# Shaping an Antibody Fv Against a DinB Family Protein

The target is a DinB family protein from a Chloroflexota bacterium: MAEITNAEEAHAELDQAREEFRELVLGLSGEEWNHISDNAAWTNGQLCWHVAFTASGGTLRVTRLRQNKDVKPPAPLMAVLNVLSLWLVRIRSRGATPDSVLEFFDERLAATRGAIETVAEDEWGNGGEFLGEQMTVGSSFGFLRGHISEHAAQMRRS

The starting antibody Fv: VH: QVQLLESGGKLVKPGGSLRLSCAASGFSIEFILMIWIRQAPGKGLEWISYIDDLGLYKIYADSLMGRFTISRDNAKNSLYLQMNSLRTEDTAVYYCARFGFYRSKSGYSSLGLDHWGQGTLVTVSS VL: DIVMTQSPLSLPVTPGEPASISCRSSQSLVTKAGVNRLEWYLQKPGQSPQLLIYLASNRASGVPDRFSGSGSGTDFTLKISRVEAEDAGVYYCMQRRKPPLTFGGGTKVEIK

Modelled complex:
Amino acid sequence: MAEITNAEEAHAELDQAREEFRELVLGLSGEEWNHISDNAAWTNGQLCWHVAFTASGGTLRVTRLRQNKDVKPPAPLMAVLNVLSLWLVRIRSRGATPDSVLEFFDERLAATRGAIETVAEDEWGNGGEFLGEQMTVGSSFGFLRGHISEHAAQMRRS
Amino acid sequence: QVQLLESGGKLVKPGGSLRLSCAASGFSIEFILMIWIRQAPGKGLEWISYIDDLGLYKIYADSLMGRFTISRDNAKNSLYLQMNSLRTEDTAVYYCARFGFYRSKSGYSSLGLDHWGQGTLVTVSS
Amino acid sequence: DIVMTQSPLSLPVTPGEPASISCRSSQSLVTKAGVNRLEWYLQKPGQSPQLLIYLASNRASGVPDRFSGSGSGTDFTLKISRVEAEDAGVYYCMQRRKPPLTFGGGTKVEIK
């Protein structure tokens, strides 16, 4: 992972994530947008909507990691809601277009950009575990690019 | 269009309490770092507090610690400031503002406070 | 706390003439990446403040190019190349290098 130790580097990482997400979305044809992805619960478009939804996740990660705490798995009720989220994505992504998903991504990314601005100079190296990996406040801003890349591999083209 | 509108400012006696509201329109505060600033009559600007998008990180100016509480209700698209144990030096116009980002030629840039409300006047006097 | 000191406190200006406003911080506002975390705001009479310049030298959207910001570290300047009547008001610098966010005392620009 790239080492991120200041706000400017973190924003640059998010800028790169944004460009990669835009390339992913704009690379899908209108027919491909509606094609079922390798994630069988969702079309390619719904998967893009899901990725855009997660762009706001930086606040929770920063909140935990700045205190040297692990980013905890969801509460037991959240595990149940994870199963239900498959249907929530279908419902909430209804009518989503490439352009609307790109706007949604940018709106939600604002939360993660705001989280960057709250990080004190001595907090960038604070950290804990997330999803079985050691992560710092700084490296947490790289999570979104990896998330985009992982879901890009699930797109069904042609 | 982005708009912020403060309300709730009025005359109160020293020791009293007051809750200010800031209603946002033209954008959702759900993902936005929100801020309160005040300006005493004829004086400069003073930052009071900010709150992250989830309400998990709140910080206050030291001089106000313990008397003021920032909160948000994202479902109502509103920001709040609860002011307790008011003093005459709390007399001011209170503004809400948002922390903004802007796409520049070199990428996204953090803007500081790109949109401010109209302000609401709080007067603390016997 | 980072103390922000502006000068002059009052600046009467003839329309069409240049104006220059100074802001000095008690601590450096530059980050390790070389970015100066300073903004300029204008508060016109009877209005709320509006953003003019962000990160020391970048004009906010809709701000005329007669406004420019410069400086680094602890010394910053806002220049208006040719003052217009609509530029009257109080100019504030603000640092966001470290909490608490702090403002300069303001510079009142008056049109003579």

The site is mostly helical. It includes a stretch from target Glu8 to Arg18, another from Ser56 to Arg66, and a third from Asp106 to Thr118, with Glu121 in a nearby loop.

Every structure and binding effect here is computed, and none is measured. Binder residues are marked VH or VL and numbered sequentially along each chain, not by an antibody numbering scheme. Each trial is compared with the parent, the best design so far.

## 1. VH L56Q + Y57L

Problem: In CDR-H2, VH Leu56 rests on target Leu60 and Thr63, and VH Tyr57 on Arg66 and Thr118. Does the L56Q + Y57L variant show enhanced predicted affinity?

Solution: No, greatly diminished, and no reliable pose emerges. Putting a polar group against Leu60 could hurt, as could losing the ring beside Arg66, but the effects cannot be separated.

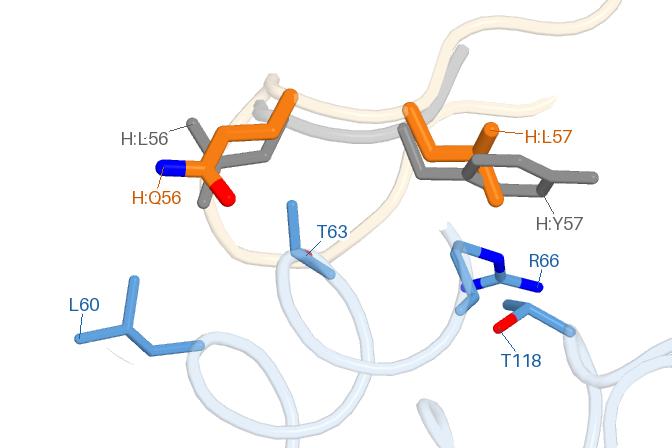
VH L56Q + Y57L overlaid on the parent's pose near target Leu60, Thr63, Arg66 and Thr118, with old side chains gray, new ones orange and target residues blue. In every panel, a dashed line is a polar contact in that particular model; the text goes by what most predictions agree on, which may be fewer bonds.

## 2. VH D52Q + VL K32F

Problem: VH Asp52 sits against target Thr59, while VL Lys32 has no consistent contact. Is the Fv predicted to bind better with VH D52Q + VL K32F?

Solution: No, much worse, and its placement becomes uncertain. The longer glutamine may crowd Thr59, or removing the lysine may weaken attraction to nearby glutamates. Either substitution could be responsible.

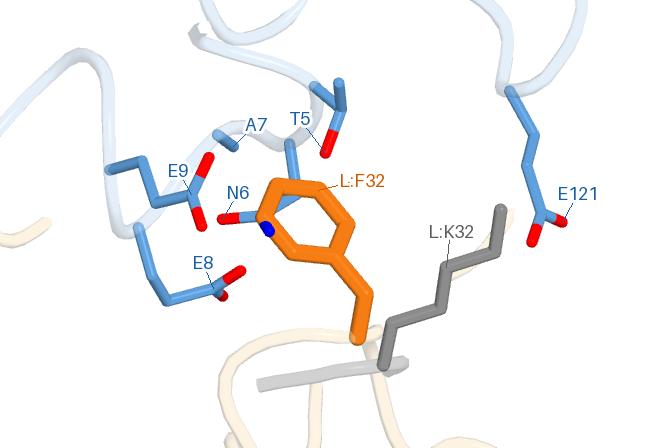
VL K32F overlaid on the parent's pose near target Asn6, Glu8, Glu9 and Glu121.

## 3. VH S110L

Problem: VH Ser110, in CDR-H3, only grazes target Glu117. Could S110L cost the binder some of its predicted grip?

Solution: Yes, the grip loosens sharply, leaving no dependable pose. Leucine may be too bulky and greasy beside a carboxylate that pairs with VL Arg37 and Arg96.

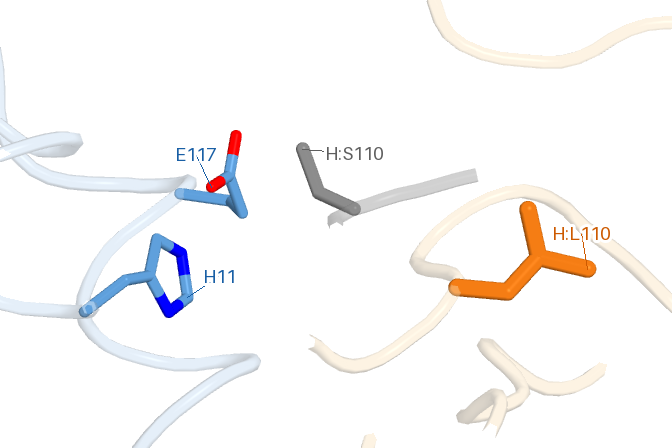
VH S110L with target His11 and Glu117.

## 4. VH F101N

Problem: VH Phe101, also in CDR-H3, lies across target His11, Arg113, Gly114 and Glu117. Should we expect F101N to boost binding?

Solution: No, expect a steep decline, with no trustworthy pose. Glycine leaves an open patch on a helix that a flat ring can cover, and the small, polar asparagine probably cannot do that job.

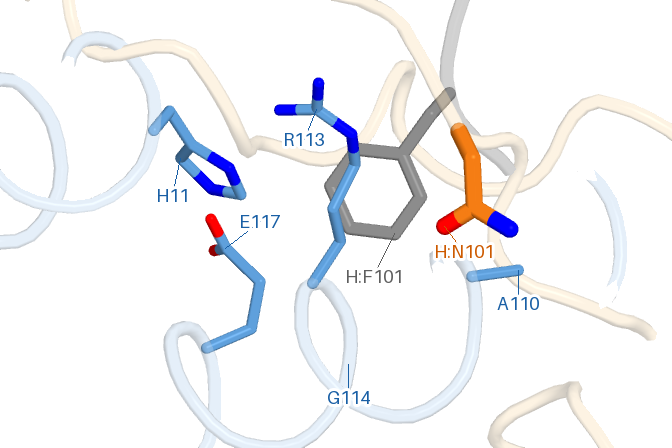
VH F101N overlaid on the parent's pose near target His11, Arg113, Gly114 and Glu117.

## 5. VH L33F

Problem: VH Leu33, in CDR-H1, touches target Thr118. Does the L33F variant retain less predicted affinity than the parent?

Solution: Yes, far less, and the complex is no longer modelled with confidence. Both side chains are hydrophobic, so the likely trouble is fitting a larger, rigid ring against the helix.

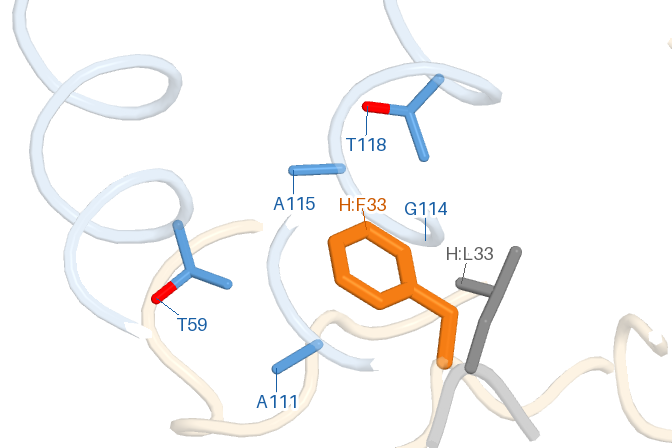
VH L33F with target Thr59, Ala111, Gly114, Ala115 and Thr118.

## 6. VL A33I

Problem: VL Ala33, in CDR-L1, lies against target Glu8. Does A33I weaken or strengthen the predicted grip?

Solution: It weakens it, and the pose is uncertain. Branched isoleucine may crowd Glu8, which also forms a hydrogen bond with VL Thr31 and a salt bridge with VL Arg37.

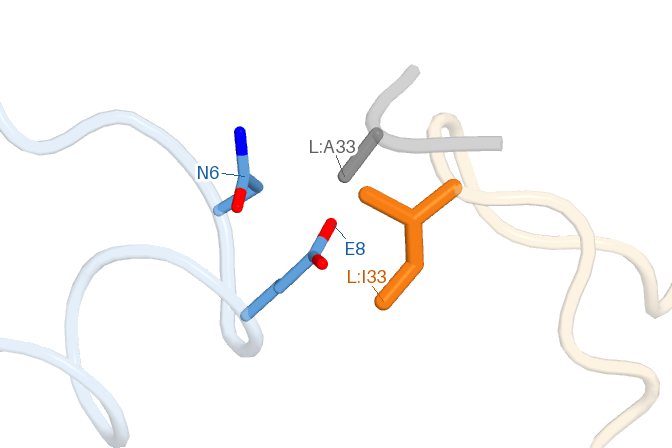
VL A33I with target Asn6 and Glu8.

## 7. VH F101S

Problem: The ring of VH Phe101 covers target His11, Arg113, Gly114 and Glu117. Does the F101S variant show enhanced affinity in the model?

Solution: No, severely diminished, without a credible pose. Like asparagine, serine probably leaves this patch of helix uncovered.

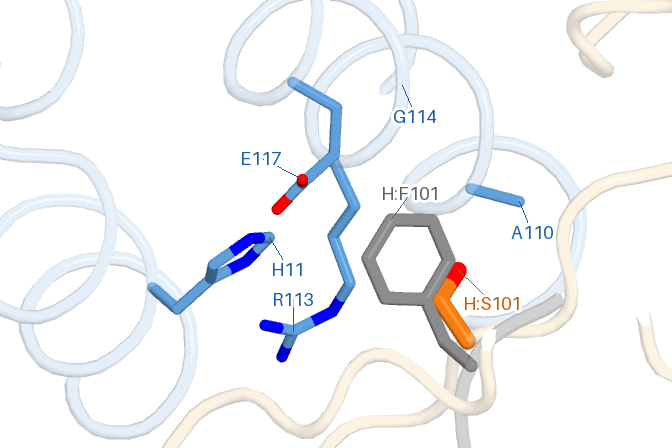
VH F101S overlaid on the parent's pose near target His11, Arg113, Gly114 and Glu117.

## 8. VH Y108F

Problem: VH Tyr108, in CDR-H3, leans on target Arg113. Is the Fv predicted to bind better with Y108F?

Solution: Yes, better, and this variant becomes the parent. VH Phe108 keeps Arg113 and adds target His11, which VH Phe101 gives up. Salt bridges also appear from VH Arg103 to target Asp15 and from VL Lys98 to target Glu121. Dropping the hydroxyl may let the ring settle closer without burying a polar group.

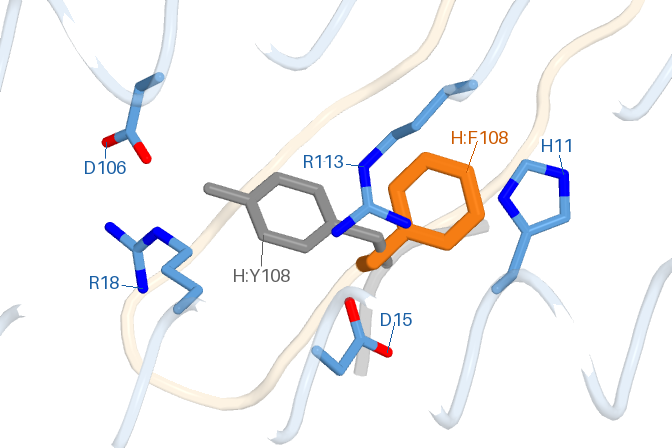
VH Y108F with target His11, Asp15, Arg18, Asp106 and Arg113.

## 9. VL V35D

Problem: VL Val35, in CDR-L1, contacts target Glu8. Could V35D cost the binder some of its modelled grip?

Solution: Yes, the grip loosens a great deal, and no clear pose remains. Aspartate brings a negative charge next to Glu8, so repulsion is a likely cause.

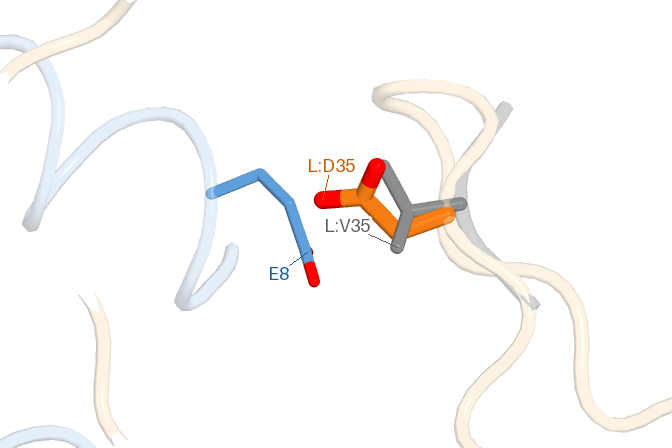
VL V35D overlaid on the parent's pose near target Glu8.

## 10. VH L54Y + VL R97N

Problem: VH Leu54 nestles against target Thr59 and Leu60, and VL Arg97 forms a salt bridge with target Glu121. Should we expect VH L54Y + VL R97N to boost binding?

Solution: No, expect a large decline, with the binding geometry unresolved. Tyrosine may be too big for the leucine's place, and neutral asparagine cannot form a salt bridge. The share of each is unknown.

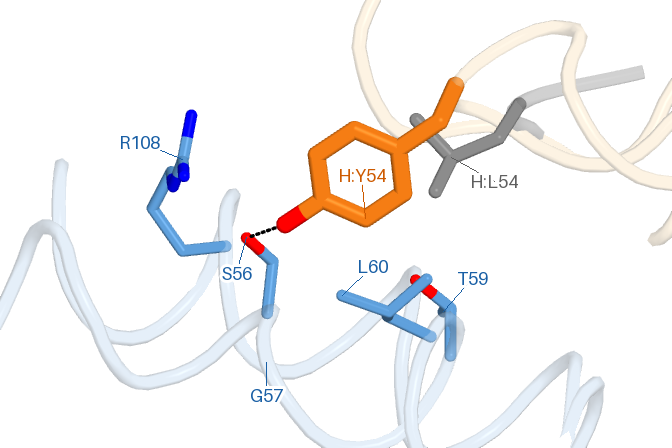
VH L54Y with target Ser56, Thr59, Leu60 and Arg108.

## 11. VL T31S + R37V

Problem: VL Thr31 packs against and hydrogen-bonds to target Glu8, while VL Arg37 forms salt bridges with Glu8 and Glu117. Does the T31S + R37V variant retain less predicted affinity?

Solution: Yes, much less, and it cannot be placed reliably. Serine keeps a hydroxyl, whereas valine loses the arginine's charge and reach. That makes R37V the chemical suspect, though it is not tested alone.

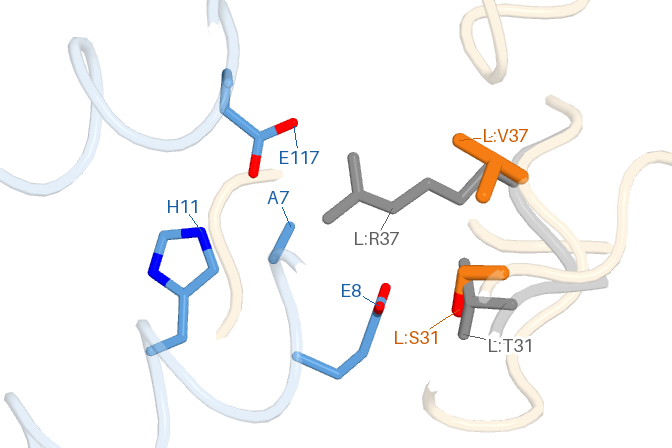
VL T31S + R37V overlaid on the parent's pose near target Ala7, Glu8, His11 and Glu117.

## 12. VH Y57F

Problem: VH Tyr57 rests on target Arg66 and Thr118. Does Y57F weaken or strengthen the predicted grip?

Solution: Neither, the grip is essentially unchanged, so the parent stays. VH Phe57 keeps the same partners, and VH Phe101 regains target His11. The hydroxyl seems to contribute little.

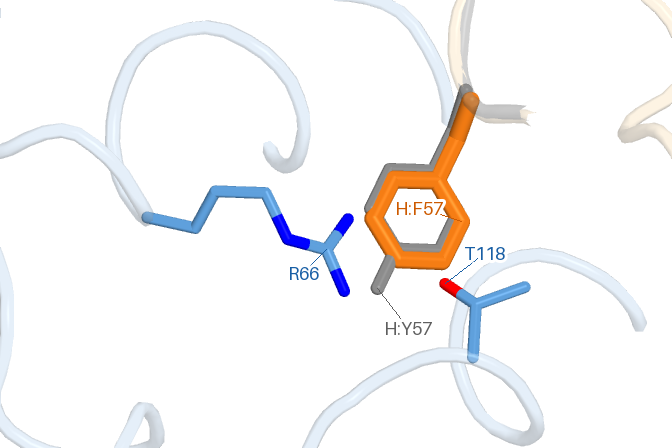
VH Y57F with target Arg66 and Thr118.

## 13. VH F101Y

Problem: In the current parent, VH Phe101 sits against target Ala110. Does the F101Y variant show enhanced computed affinity?

Solution: No, greatly diminished, with no convincing pose. The added hydroxyl may clash or become buried without a partner. Together with the asparagine and serine results, this suggests the position needs a nonpolar ring of just the right size.

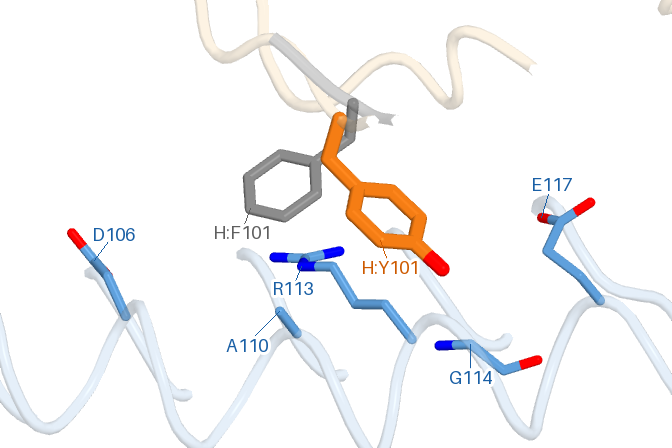
VH F101Y with target Asp106, Ala110, Arg113, Gly114 and Glu117.

## 14. VH Y57H

Problem: VH Tyr57 still lies against target Arg66 and Thr118. Is the Fv predicted to bind better with Y57H?

Solution: Yes, better, and Y57H joins Y108F in the parent. VH His57 touches the same residues, and VH Phe101 regains target His11. Phenylalanine produces that same pattern with no gain, so the contacts do not explain the result. A smaller, more polar ring may simply suit these polar neighbors.

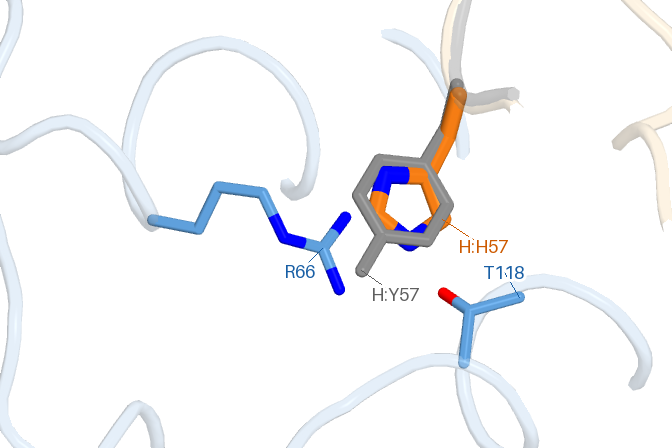
VH Y57H with target Arg66 and Thr118.

## 15. VH Y50Q + R103Y

Problem: VH Tyr50 contacts target Thr118. VH Arg103 now leans on target Arg18, its positive charge close to both Arg18 and Arg113. Could Y50Q + R103Y cost the binder some of its predicted grip?

Solution: No, the grip tightens, and both substitutions carry forward. VH Gln50 only brushes Thr118, while VH Tyr103 packs against Arg18 and Arg113 and hydrogen-bonds to Arg113. VH Phe101 loses target His11 and Glu117. Replacing charge repulsion with a neutral ring is a plausible reason for the gain, but neither substitution is isolated.

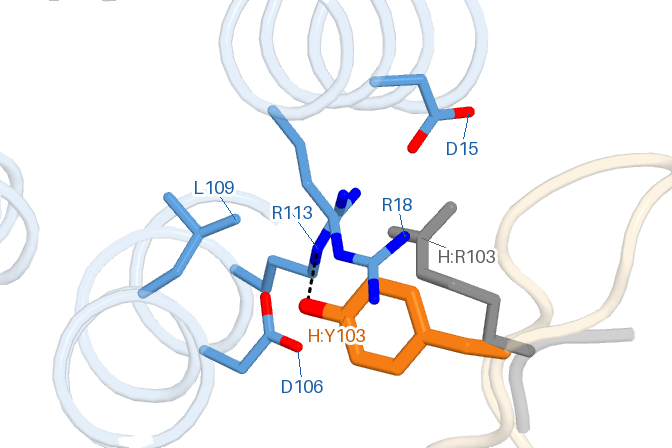
VH R103Y with target Asp15, Arg18, Asp106, Leu109 and Arg113.

## 16. VH D53H

Problem: VH Asp53, in CDR-H2, hydrogen-bonds to target Thr59 and packs against Thr59 and Ala111. Should we expect D53H to boost binding?

Solution: No, expect a decline. VH His53 keeps the hydrogen bond and the packing, so the contacts offer no explanation. Aspartate's compact shape or its charge may matter.

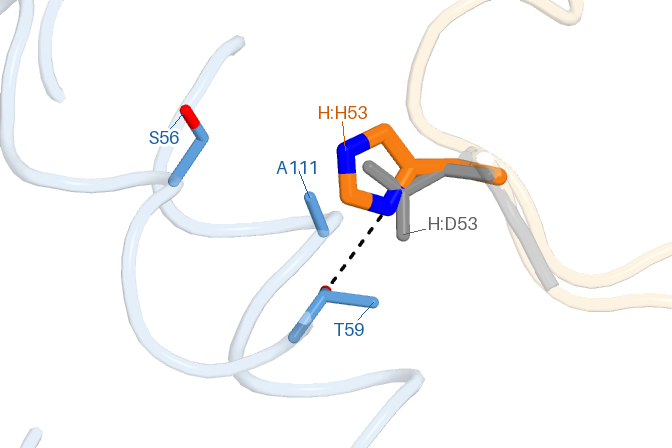
VH D53H with target Ser56, Thr59 and Ala111.

## 17. VH F99L

Problem: VH Phe99, in CDR-H3, touches target Glu117. Does the F99L variant retain less predicted affinity than the parent?

Solution: No, it retains about the same, and the parent is kept. VH Leu99 still meets Glu117, although VH His57 loses target Arg66. A nonaromatic hydrophobic side chain appears to be enough here.

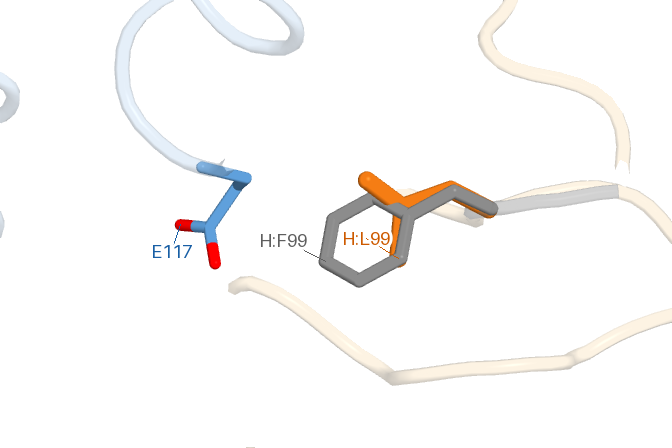
VH F99L with target Glu117.

## What the target wants from a binder

The best design comes from trial 15 and carries VH Y50Q + Y57H + R103Y + Y108F. It is predicted to bind far better than the starting Fv, with a confidently modelled interface.

Its sequence: VH: QVQLLESGGKLVKPGGSLRLSCAASGFSIEFILMIWIRQAPGKGLEWISQIDDLGLHKIYADSLMGRFTISRDNAKNSLYLQMNSLRTEDTAVYYCARFGFYYSKSGFSSLGLDHWGQGTLVTVSS VL: DIVMTQSPLSLPVTPGEPASISCRSSQSLVTKAGVNRLEWYLQKPGQSPQLLIYLASNRASGVPDRFSGSGSGTDFTLKISRVEAEDAGVYYCMQRRKPPLTFGGGTKVEIK

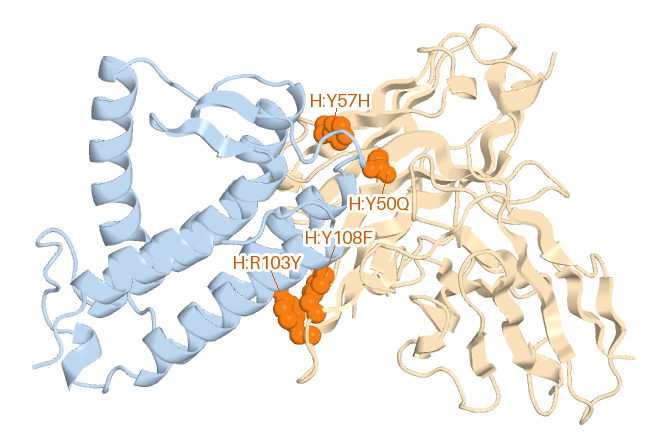
The whole final complex, with the target pale blue, the binder pale orange and the side chains that differ from the start as orange spheres.

In CDR-H3, the predictions favor neutral aromatic side chains: VH Phe101 against target Ala110, VH Phe108 against His11, Asp15 and Arg113, and VH Tyr103 between Arg18 and Arg113, though that tyrosine is tested only alongside Y50Q. VH position 99 accepts phenylalanine or leucine.

In the other VH loops, they favor Leu33 against target Thr118, Asp53 at Thr59, and His57 beside Arg66 and Thr118. VH Leu54 and Leu56 add hydrophobic packing along target Thr59 to Thr63, and VH Asp52 also meets Thr59, but these change only in paired trials. VH Phe31 contacts target Ser56, Glu107, Arg108 and Ala111 and is never varied.

On the VL side, the models favor positive charge facing the target's glutamates: Arg37 with Glu8 and Glu117, Arg96 with Glu117, and Arg97 and Lys98 with Glu121. The small VL Thr31, Ala33 and Val35 fit around Glu8.

The predictions argue against extra bulk at VH 33, VH 110 and VL 33, a polar group at VH 101, histidine at VH 53, and a negative charge beside target Glu8.